# An antibody Fv against a Vibrionaceae zinc-finger protein

A phenylalanine projects from a helix near the target's C-terminus, and all three heavy-chain loops of the starting antibody Fv meet it. The target is a transcription factor zinc-finger domain-containing protein from Vibrionaceae.

Target sequence: MKCPKCHSNFEQLHTALGDVERCTECKGLWLDAYEVEAMKPLADEIDCGDEAVGKAYNVVDRISCPVCPNNKLLRLVDPKQPHIWFESCPTCKGRFYDAGEFKDLATLDLSDFFKKFGLTERV

Starting Fv: VH: QITLKESGPTLVKPTQTLTLTCTFSGFSLTSGYTIVSWIRQPPGKALEWLASINGYDLTANNPSLKSRLTVTKDTSKNQVVLTMTNMDPVDTATYYCARSPPFTLDLFVFAIWGQGTLVTVSS VL: DIQMTQSPSSLSTSVGDRVTITCRASQDIDDKLAWYQQKPGKAPKLLIYAADSLESGVASRFSGSGSGTDFTFTISSLQPEDVATYFCQQYDSGPLTFGQGTKLEIK

Structure prediction before any mutation:
């Protein structure tokens, strides 16, 4: 399976919560539809890429699903964290996150989560 | 195997500052999705949540005690430290540290507990 | 603050009996409720989270149900080792709050 943005190979990451795909070069992540929420607790482990590299790849569009050979990915924003962009296959619902994006999503969700419990905000 | 243990003074005079240390093993407090919390139980009474901290130094404090509580961590020592100022006899309780569950997004649930330490505040 | 009220405050029953303990929240907490067991001189032990999800390694005779404001904890067949105080805890919003406990004894 090839990375839809840089065309390098994916490596499979074996975690306590299952397996995910990460590009060996740009470190972008491919997550199955079920894995997005389940993998947030492991974001630090699986999203280890350089954020600057991830930002550089944000301009790359018109990319194909690495699983569904005839599908173009749709560029979307996260419904709860609208500054977080990802590409999604309309058929298999898999998601691609550039390096740093998934960790940023998980961090923003944590901040919102802690606010319910009396987070002392830094202003 | 994950373990936590509370340490510190067992007798404190009114107005003094209490410092308790939670030393843990079997994990590092580096993930945003791992939470260590302090909970106390006055003799014969309900449990009371005091404070929580995650691997990103996000904290949440019980608002009724917020001005009296500080929670910090030392990641290299696997320690979380609770400081509670202006101790009063009503603060006599068993103090526990506890950790969030490792395989769920229900993060403010206390899955693994230390044995507790009784702190008596008297005369 | 969300108040958690348990009923009954104490219960004495026989080995093999079905035990039911209820917990009521002062506002809707969805399914964000946990149940703990605490034996004398020991730390609490998590039994159930998300109202009805059994924690790993917990005996199947323990179960939970409910959502919103009314929650039930059940021991299907009481065992001698189940003598303890049982607490509910909400984690829908801060401050985290616990029920006052139900002391369970064997006749």
């Amino acid at each position: 399976m090839k990375c839809p943005k840089c065309h390098s190979n994916f490596e499979q990451l074996h975690t306590a919560l299952g397996d995910v795909e990460r590009c060996t070069e740009c470190k972008g992540l491919w997550l199955d539809a079920y894995e997005v929420e389940a993998m947030k607790p492991l974001a630090d482990e699986i999203d280890c890429g350089d954020e600057a590299v991830g930002k550089a790849y944000n301009v790359v569009d018109r990319i194909s699903c690495p699983v569904c050979p005839n599908n173009k990915l749709l560029r979307l924003v996260d419904p709860k964290q609208p500054h977080i962009w990802f590409e999604s296959c309309p058929t298999c619902k898999g998601r691609f996150y550039d390096a740093g994006e998934f960790k940023d999503l998980a961090t923003l969700d944590l901040s919102d989560f802690f606010k319910k419990f009396g987070l002392t905000e830094r202003v | 195997q994950i373990t936590l243990k509370e340490s510190g003074p067992t007798l404190v005079k009114p107005t003094q500052t209490l410092t308790l240390t939670c030393t843990f093993s079997g994990f590092s407090l580096t993930s945003g999705y791992t939470i260590v919390s302090w909970i106390r139980q006055p003799p014969g009474k309900a449990l009371e949540w005091l404070a929580s901290i995650n691997g990103y130094d996000l904290t949440a404090n019980n608002p009724s005690l917020k001005s009296r509580l500080t929670v910090t961590k030392d990641t290299s020592k696997n320690q979380v430290v609770l400081t509670m100022t202006n101790m009063d006899p009503v603060d006599t309780a068993t103090y526990y540290c506890a950790r969030s569950p490792p395989f769920t997004l229900d993060l403010f649930v206390f899955a693994i507990w230390g044995q507790g330490t009784l702190v008596t505040v008297s005369s | 603050d969300i108040q958690m009220t348990q009923s009954p405050s104490s219960l004495s029953t026989s080995v093999g009996d079905r035990v039911t303990i209820t917990c009521r929240a002062s506002q809707d907490i969805d399914d964000k409720l946990a149940w703990y067991q605490q034996k004398p001189g020991k730390a609490p032990k998590l039994l159930i989270y998300a109202a009805d999800s059994l924690e790993s390694g917990v005996a199947s005779r323990f179960s939970g149900s409910g959502s919103g404001t009314d929650f039930t904890f059940t021991i299907s067949s009481l065992q001698p080792e189940d003598v303890a105080t049982y607490f509910c805890q909400q984690y829908d919003s801060g401050p985290l709050t616990f029920g006052q406990g139900t002391k369970l004894e064997i006749k």

All structures and binding effects described here are computed predictions, and none has been measured. Numbering is sequential along each chain and follows no antibody scheme.

That phenylalanine, target Phe114, forms a hydrophobic patch with Leu110, Phe113 and Phe117. The site also takes in target Pro41, Leu42 and Asp44, and a loop bearing Ala16 and Leu17. Each step is compared with the parent sequence, the best design so far, and its substitutions are carried forward only where stated.

## The light-chain edge and the aromatic helix

Step 1. What does light-chain Asp92 to Gln, in CDR-L3, do?

Result: Predicted affinity is essentially unchanged. Both side chains only graze target Lys116 and Phe117, so the negative charge appears to contribute little in this parent.

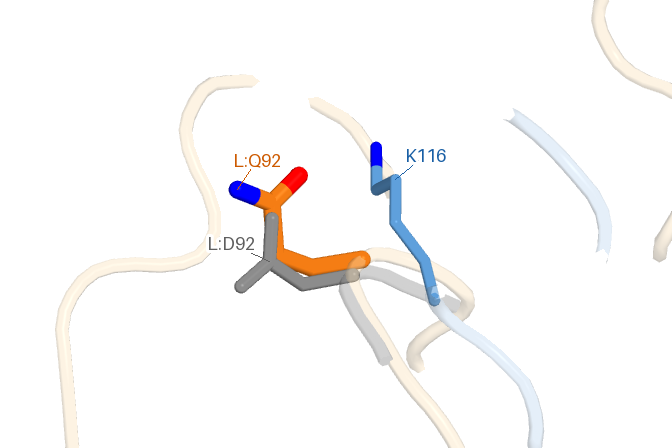
Light-chain Asp92 to Gln beside target Lys116, with the old side chain gray, the new one orange and the target blue. Here and below, any dashes link polar atoms that lie close in one sampled model; the text counts only contacts that most of the models share.

Step 2. How do heavy-chain Ser31 to Trp (CDR-H1) and Phe108 to Met (CDR-H3) fare together?

Result: The variant is predicted to bind more weakly. Ser31 skims target Pro41 and Asp44, whereas Trp rests on Glu45. Phe108 meets all three phenylalanines of the target patch, but Met misses Phe114, and heavy-chain Tyr33 loses its hydrogen bond to target Ala106. Lost aromatic packing is a plausible cause, though neither substitution is isolated.

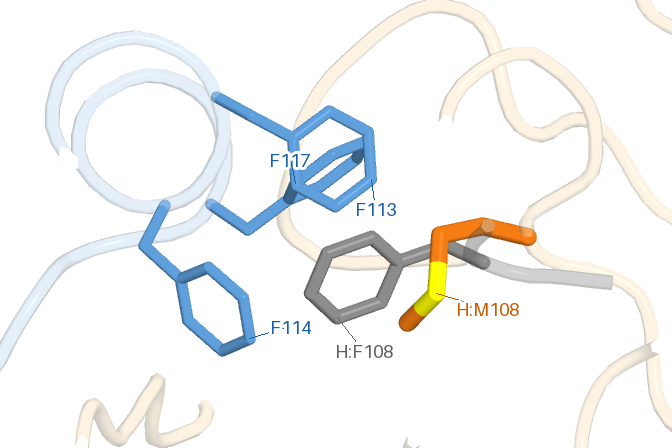
Heavy-chain Phe108 to Met, with target Phe113, Phe114 and Phe117.

Step 3. What follows from heavy-chain Gly32 to Val and Tyr33 to Arg, both in CDR-H1?

Result: There is a large predicted loss. Tyr33 lies against target Lys40, Pro41, Ala106 and Leu110 and hydrogen-bonds to the Ala106 backbone, while Gly32 brushes target Asp44 and Leu110. The variant cannot be placed reliably, so its contacts are unknown. Arg may replace the ring poorly, or Val may strain the loop.

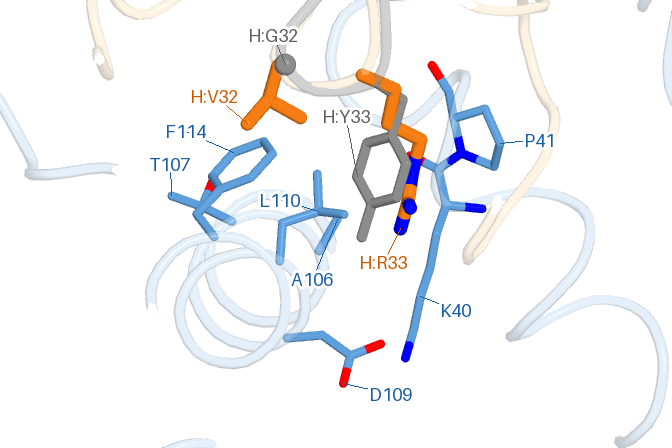
Heavy-chain Gly32 to Val and Tyr33 to Arg, with target Lys40, Pro41, Ala106 and Leu110.

Step 4. What about heavy-chain Ala60 to Lys (CDR-H2) with Phe103 to Leu (CDR-H3)?

Result: Predicted affinity decreases. In the parent, Ala60 touches target Phe114 and Phe117, and Phe103 touches target Leu17. No dependable model of the new complex emerges, but a charge beside aromatic rings and a smaller side chain at Leu17 could each carry a cost.

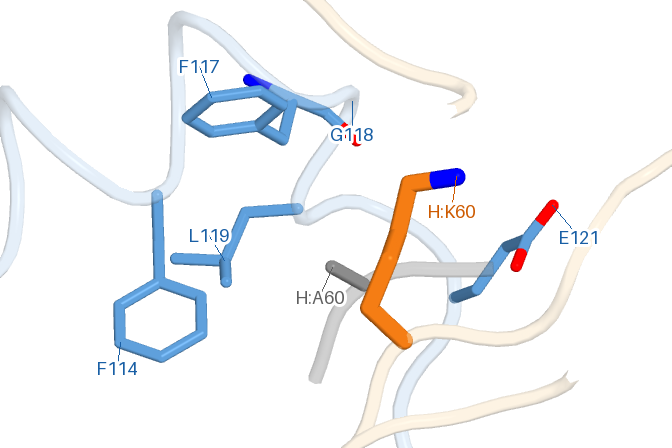
Heavy-chain Ala60 to Lys, with target Phe114, Phe117, Gly118 and Leu119.

## CDR-H1 and the surface around target Pro41

Step 5. What is the effect of heavy-chain Thr34 to Val and Val36 to Ile, in CDR-H1?

Result: The predicted effect is about neutral. Neither position keeps a consistent contact with the target before or after, which probably explains why these modest changes are tolerated.

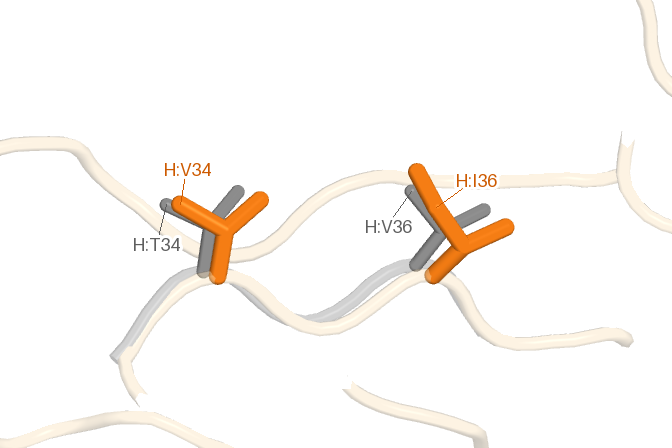
Heavy-chain Thr34 to Val and Val36 to Ile, with no target residue near enough to draw.

Step 6. How does heavy-chain Ser31 to Trp fare alongside Thr104 to Ser, in CDR-H3?

Result: The variant is predicted to bind more tightly and becomes the parent sequence. Where Ser31 made glancing contact, Trp covers target Pro41, Ala43, Asp44 and Lys103 and hydrogen-bonds to the Pro41 backbone. Ser104 just reaches target Pro41, whereas Thr had no lasting contact. The broad indole, with its hydrogen-bond donor, is the likelier contributor, but step 2 shows that it does not guarantee a gain.

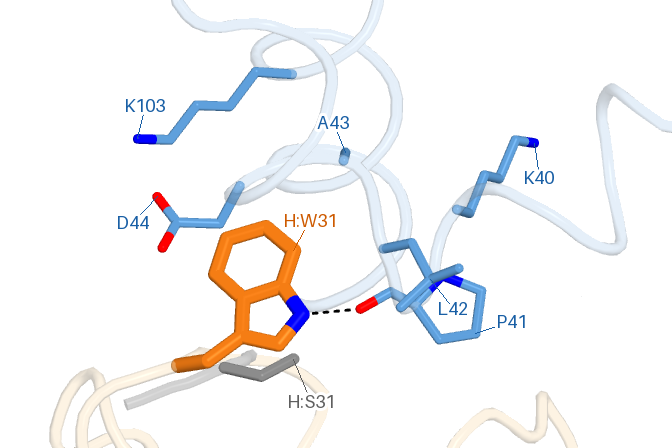
Heavy-chain Ser31 to Trp, with target Pro41, Ala43, Asp44 and Lys103.

Step 7. What happens with heavy-chain Trp31 to Ser and Phe103 to Glu?

Result: The predicted effect is negative. Ser31 gives up the indole's packing and hydrogen bond. Phe103 spans target Ala16, Leu17 and Leu42 in this parent, while Glu keeps only Leu17 and brings a charge to a nonpolar surface. Either substitution could account for the loss.

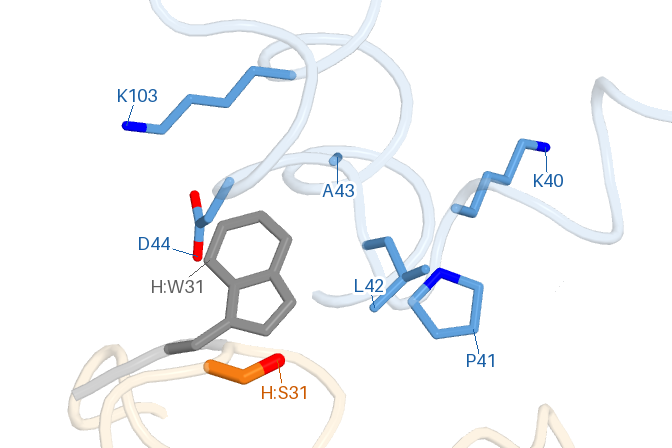
Heavy-chain Trp31 to Ser, with target Pro41, Ala43, Asp44 and Lys103.

## CDR-H2, from target Asp44 to the C-terminal tail

Step 8. What does heavy-chain Ala60 to Ile do on its own?

Result: Predicted affinity increases, and Ile60 joins the parent sequence. Ala reaches only target Phe117 here, whereas Ile also reaches Phe114 and Gly118. The larger hydrocarbon seems to fill space beside the rings, outweighing the loss of hydrogen bonds between heavy-chain Thr59 and target Thr120.

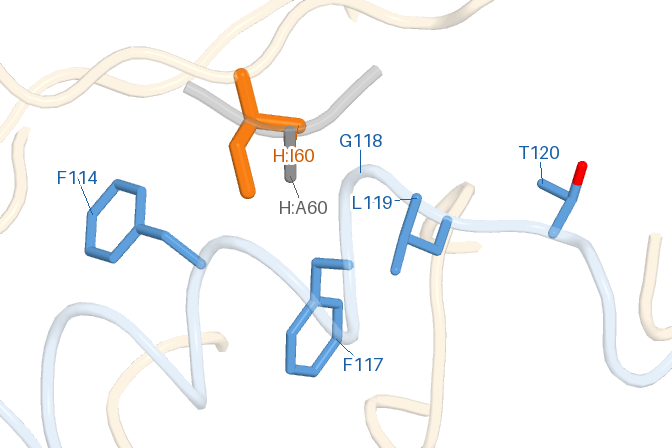
Heavy-chain Ala60 to Ile, with target Phe114, Phe117 and Gly118.

Step 9. How does the interface respond to heavy-chain Tyr56 to Lys (CDR-H2) and Ser104 to Glu?

Result: Predicted affinity decreases sharply. Tyr56 hydrogen-bonds to target Asp44 and lies along Thr107 and Leu110. Lys forms a salt bridge with Asp44 but leaves the other two, Glu104 loses the faint contact with target Pro41, and the binder shifts. Charge pairing apparently cannot replace the ring, although Glu104 may share the blame.

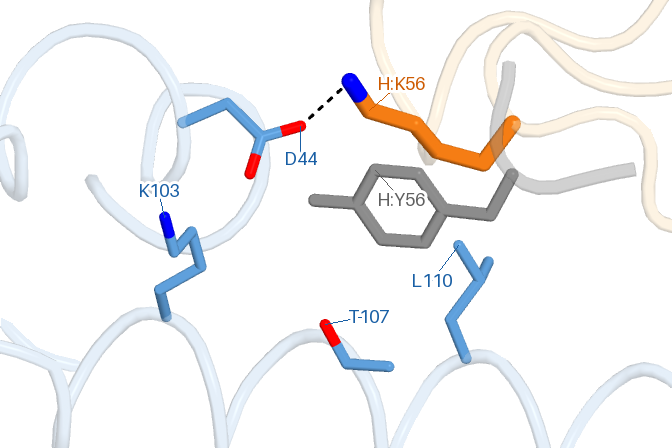
Heavy-chain Tyr56 to Lys, with target Asp44, Lys103, Thr107 and Leu110.

Step 10. What comes of heavy-chain Trp31 to Ile with Ile60 to Ser?

Result: The variant is predicted to bind far more weakly. Trp31, now lying on target Leu42, Asp44 and Glu45, gives way to a side chain that hardly reaches the surface. Ser60 keeps target Phe114 and hydrogen-bonds to the Phe117 backbone, but packs less widely. The binder moves, perhaps because both positions lose bulk.

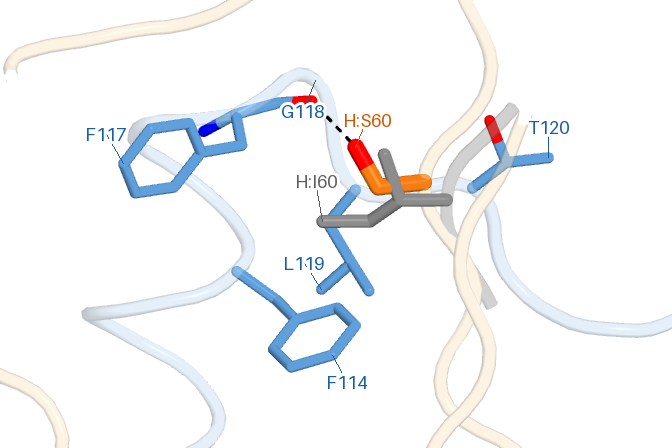
Heavy-chain Ile60 to Ser, with target Phe114, Phe117 and Gly118.

Step 11. What do heavy-chain Thr59 to Tyr (CDR-H2) and light-chain Asp92 to Arg do?

Result: They give a predicted loss. Thr59 only grazes target Phe114, while Tyr rests on target Thr120 and makes a backbone hydrogen bond with it. However, Asp92 has a salt bridge to target Lys116 in this parent, and Arg puts two positive charges together. That repulsion may be responsible, along with heavy-chain Ile60 slipping off target Phe114.

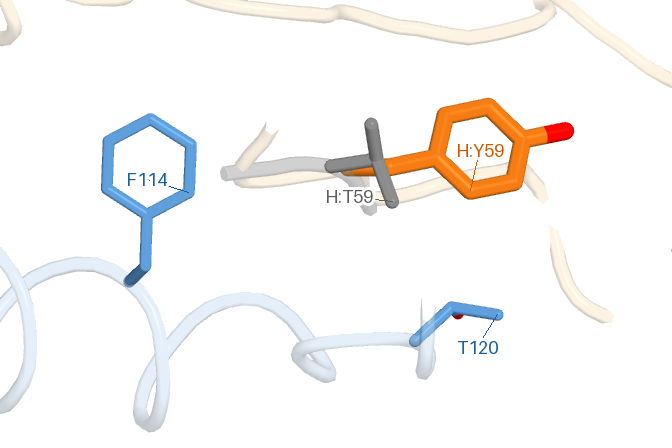
Heavy-chain Thr59 to Tyr, with target Phe114 and Thr120.

## CDR-H3 and the loop at target Leu17

Step 12. What is the effect of heavy-chain Phe103 to Met alone?

Result: The predicted effect is strongly negative. Phe bridges target Ala16, Leu17 and Leu42, but Met retains only Leu17. The binder repositions, and the heavy-chain Gly32 backbone loses its hydrogen bond to target Asp44. Since Met is also hydrophobic, the ring's breadth and rigidity probably matter, consistent with the Leu and Glu variants.

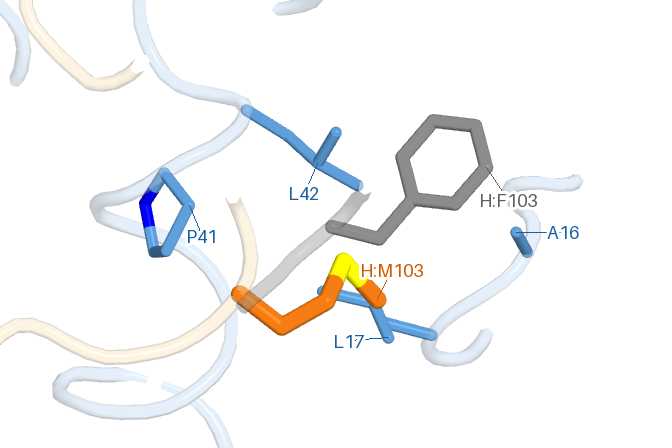
Heavy-chain Phe103 to Met, with target Ala16, Leu17, Pro41 and Leu42.

## Around target Phe114

Step 13. How do heavy-chain Asn54 to Phe (CDR-H2) and light-chain Gly94 to Asn (CDR-L3) fare?

Result: A large predicted loss follows. Asn54 sits against target Phe114, and Gly94 lightly touches target Lys116, Phe117 and Thr120. Both replacements are bigger and could crowd the interface, but the modelled complex is too uncertain to show this.

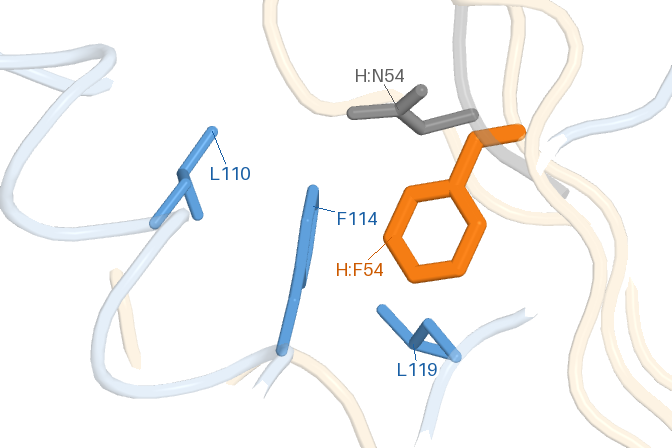
Heavy-chain Asn54 to Phe, with target Leu110, Phe114 and Leu119.

Step 14. What does heavy-chain Ile35 to Leu, in CDR-H1, do?

Result: The variant is predicted to bind much more weakly. Both isomers contact target Phe114. Elsewhere, heavy-chain Trp31 and Tyr56 lose packing against target Leu42 and Asp44, respectively. The contacts do not readily explain so large an effect, though Ile's branching may help shape the loop.

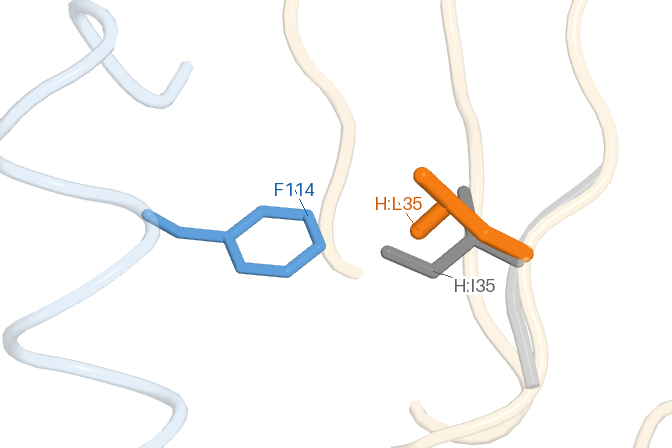
Heavy-chain Ile35 to Leu, with target Phe114.

Step 15. What follows from heavy-chain Leu58 to Phe (CDR-H2) and light-chain Ser93 to Gly (CDR-L3)?

Result: There is a predicted gain, and both substitutions enter the parent sequence. Leu58 meets only target Phe114 here, while Phe extends across Leu110, Ser111, Phe114 and Leu119. Light-chain position 93 skims target Phe117 either way. Wider coverage of the hydrophobic patch is the likelier explanation, although an effect of Gly on its loop cannot be excluded.

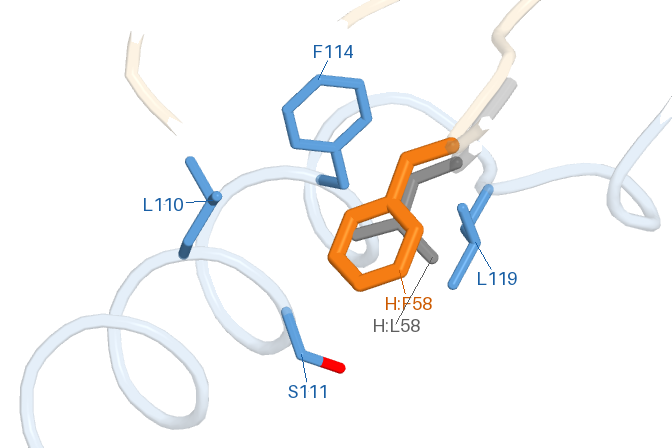
Heavy-chain Leu58 to Phe, with target Leu110, Ser111, Phe114 and Leu119.

Step 16. What does heavy-chain Ile60 to Ser do on its own?

Result: Predicted affinity decreases steeply. Both residues touch target Phe117, yet the binder shifts, and heavy-chain Gly32 and Tyr33 lose their hydrogen bonds to target Asp44 and Ala106. Nonpolar bulk here may brace the whole interface, which would also fit Ile's advantage over Ala and the loss with Lys.

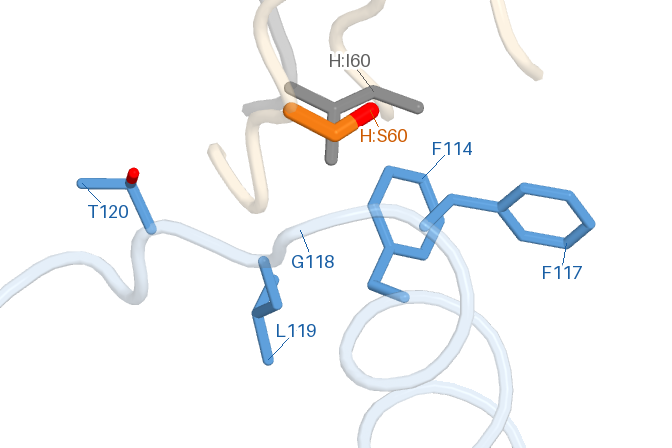
Heavy-chain Ile60 to Ser, with target Phe114, Phe117 and Gly118.

Step 17. What happens with heavy-chain Phe58 to Leu and Leu105 to Ile (CDR-H3)?

Result: The pair brings a large predicted loss. Leu58 keeps target Phe114 and Leu119 but releases Leu110 and Ser111. Heavy-chain position 105 moves from target Pro41 to Leu110 and Phe113, and heavy-chain Phe103 comes off target Ala16. The missing ring and the rearranged CDR-H3 contacts may both contribute.

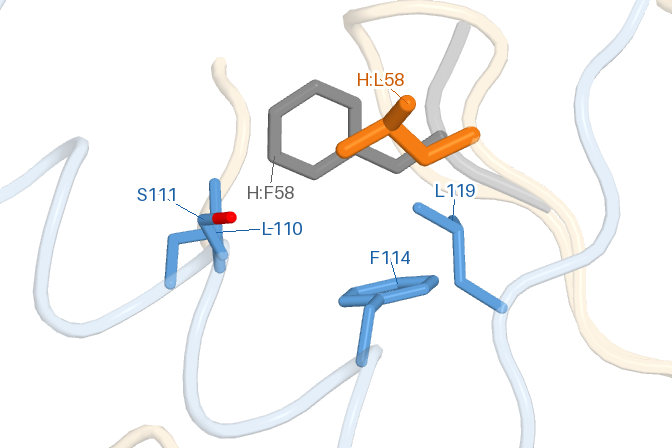
Heavy-chain Phe58 to Leu, with target Leu110, Ser111, Phe114 and Leu119.

## The whole interface

The best design is that of step 15, carrying heavy-chain Ser31 to Trp, Leu58 to Phe, Ala60 to Ile and Thr104 to Ser, plus light-chain Ser93 to Gly. It is predicted to bind far more tightly than the starting Fv, and its interface is modelled with moderate confidence.

Final Fv: VH: QITLKESGPTLVKPTQTLTLTCTFSGFSLTWGYTIVSWIRQPPGKALEWLASINGYDFTINNPSLKSRLTVTKDTSKNQVVLTMTNMDPVDTATYYCARSPPFSLDLFVFAIWGQGTLVTVSS VL: DIQMTQSPSSLSTSVGDRVTITCRASQDIDDKLAWYQQKPGKAPKLLIYAADSLESGVASRFSGSGSGTDFTFTISSLQPEDVATYFCQQYDGGPLTFGQGTKLEIK

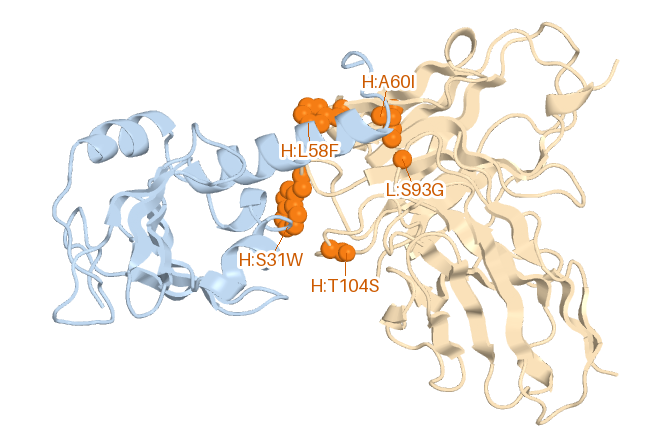
The final complex, with the target pale blue, the binder pale orange and side chains that differ from the start as orange spheres.

The predictions favor broad hydrophobic coverage of the target helix from Leu110 to Phe117, using aromatic rings at heavy-chain 58 and 108 and Ile at heavy-chain 35 and 60. Around target Pro41 and Asp44, they favor heavy-chain Trp31 together with Tyr33 and Tyr56, two rings that both pack and hydrogen-bond. Heavy-chain Phe103 suits the nonpolar surface at target Leu17, and an acidic or neutral residue at light-chain 92 suits target Lys116. The evidence is clearest for heavy-chain Ile35, Ile60 and Phe103, each changed alone, while the other heavy-chain preferences rest on paired substitutions.

The predictions disfavor trading interface rings for charged or flexible side chains, placing a polar residue at heavy-chain 60, enlarging heavy-chain Asn54 and light-chain Gly94 together, and bringing positive charge near target Lys116. Shape appears to matter alongside hydrophobicity, since even Ile to Leu or Phe to Met can carry a large predicted cost.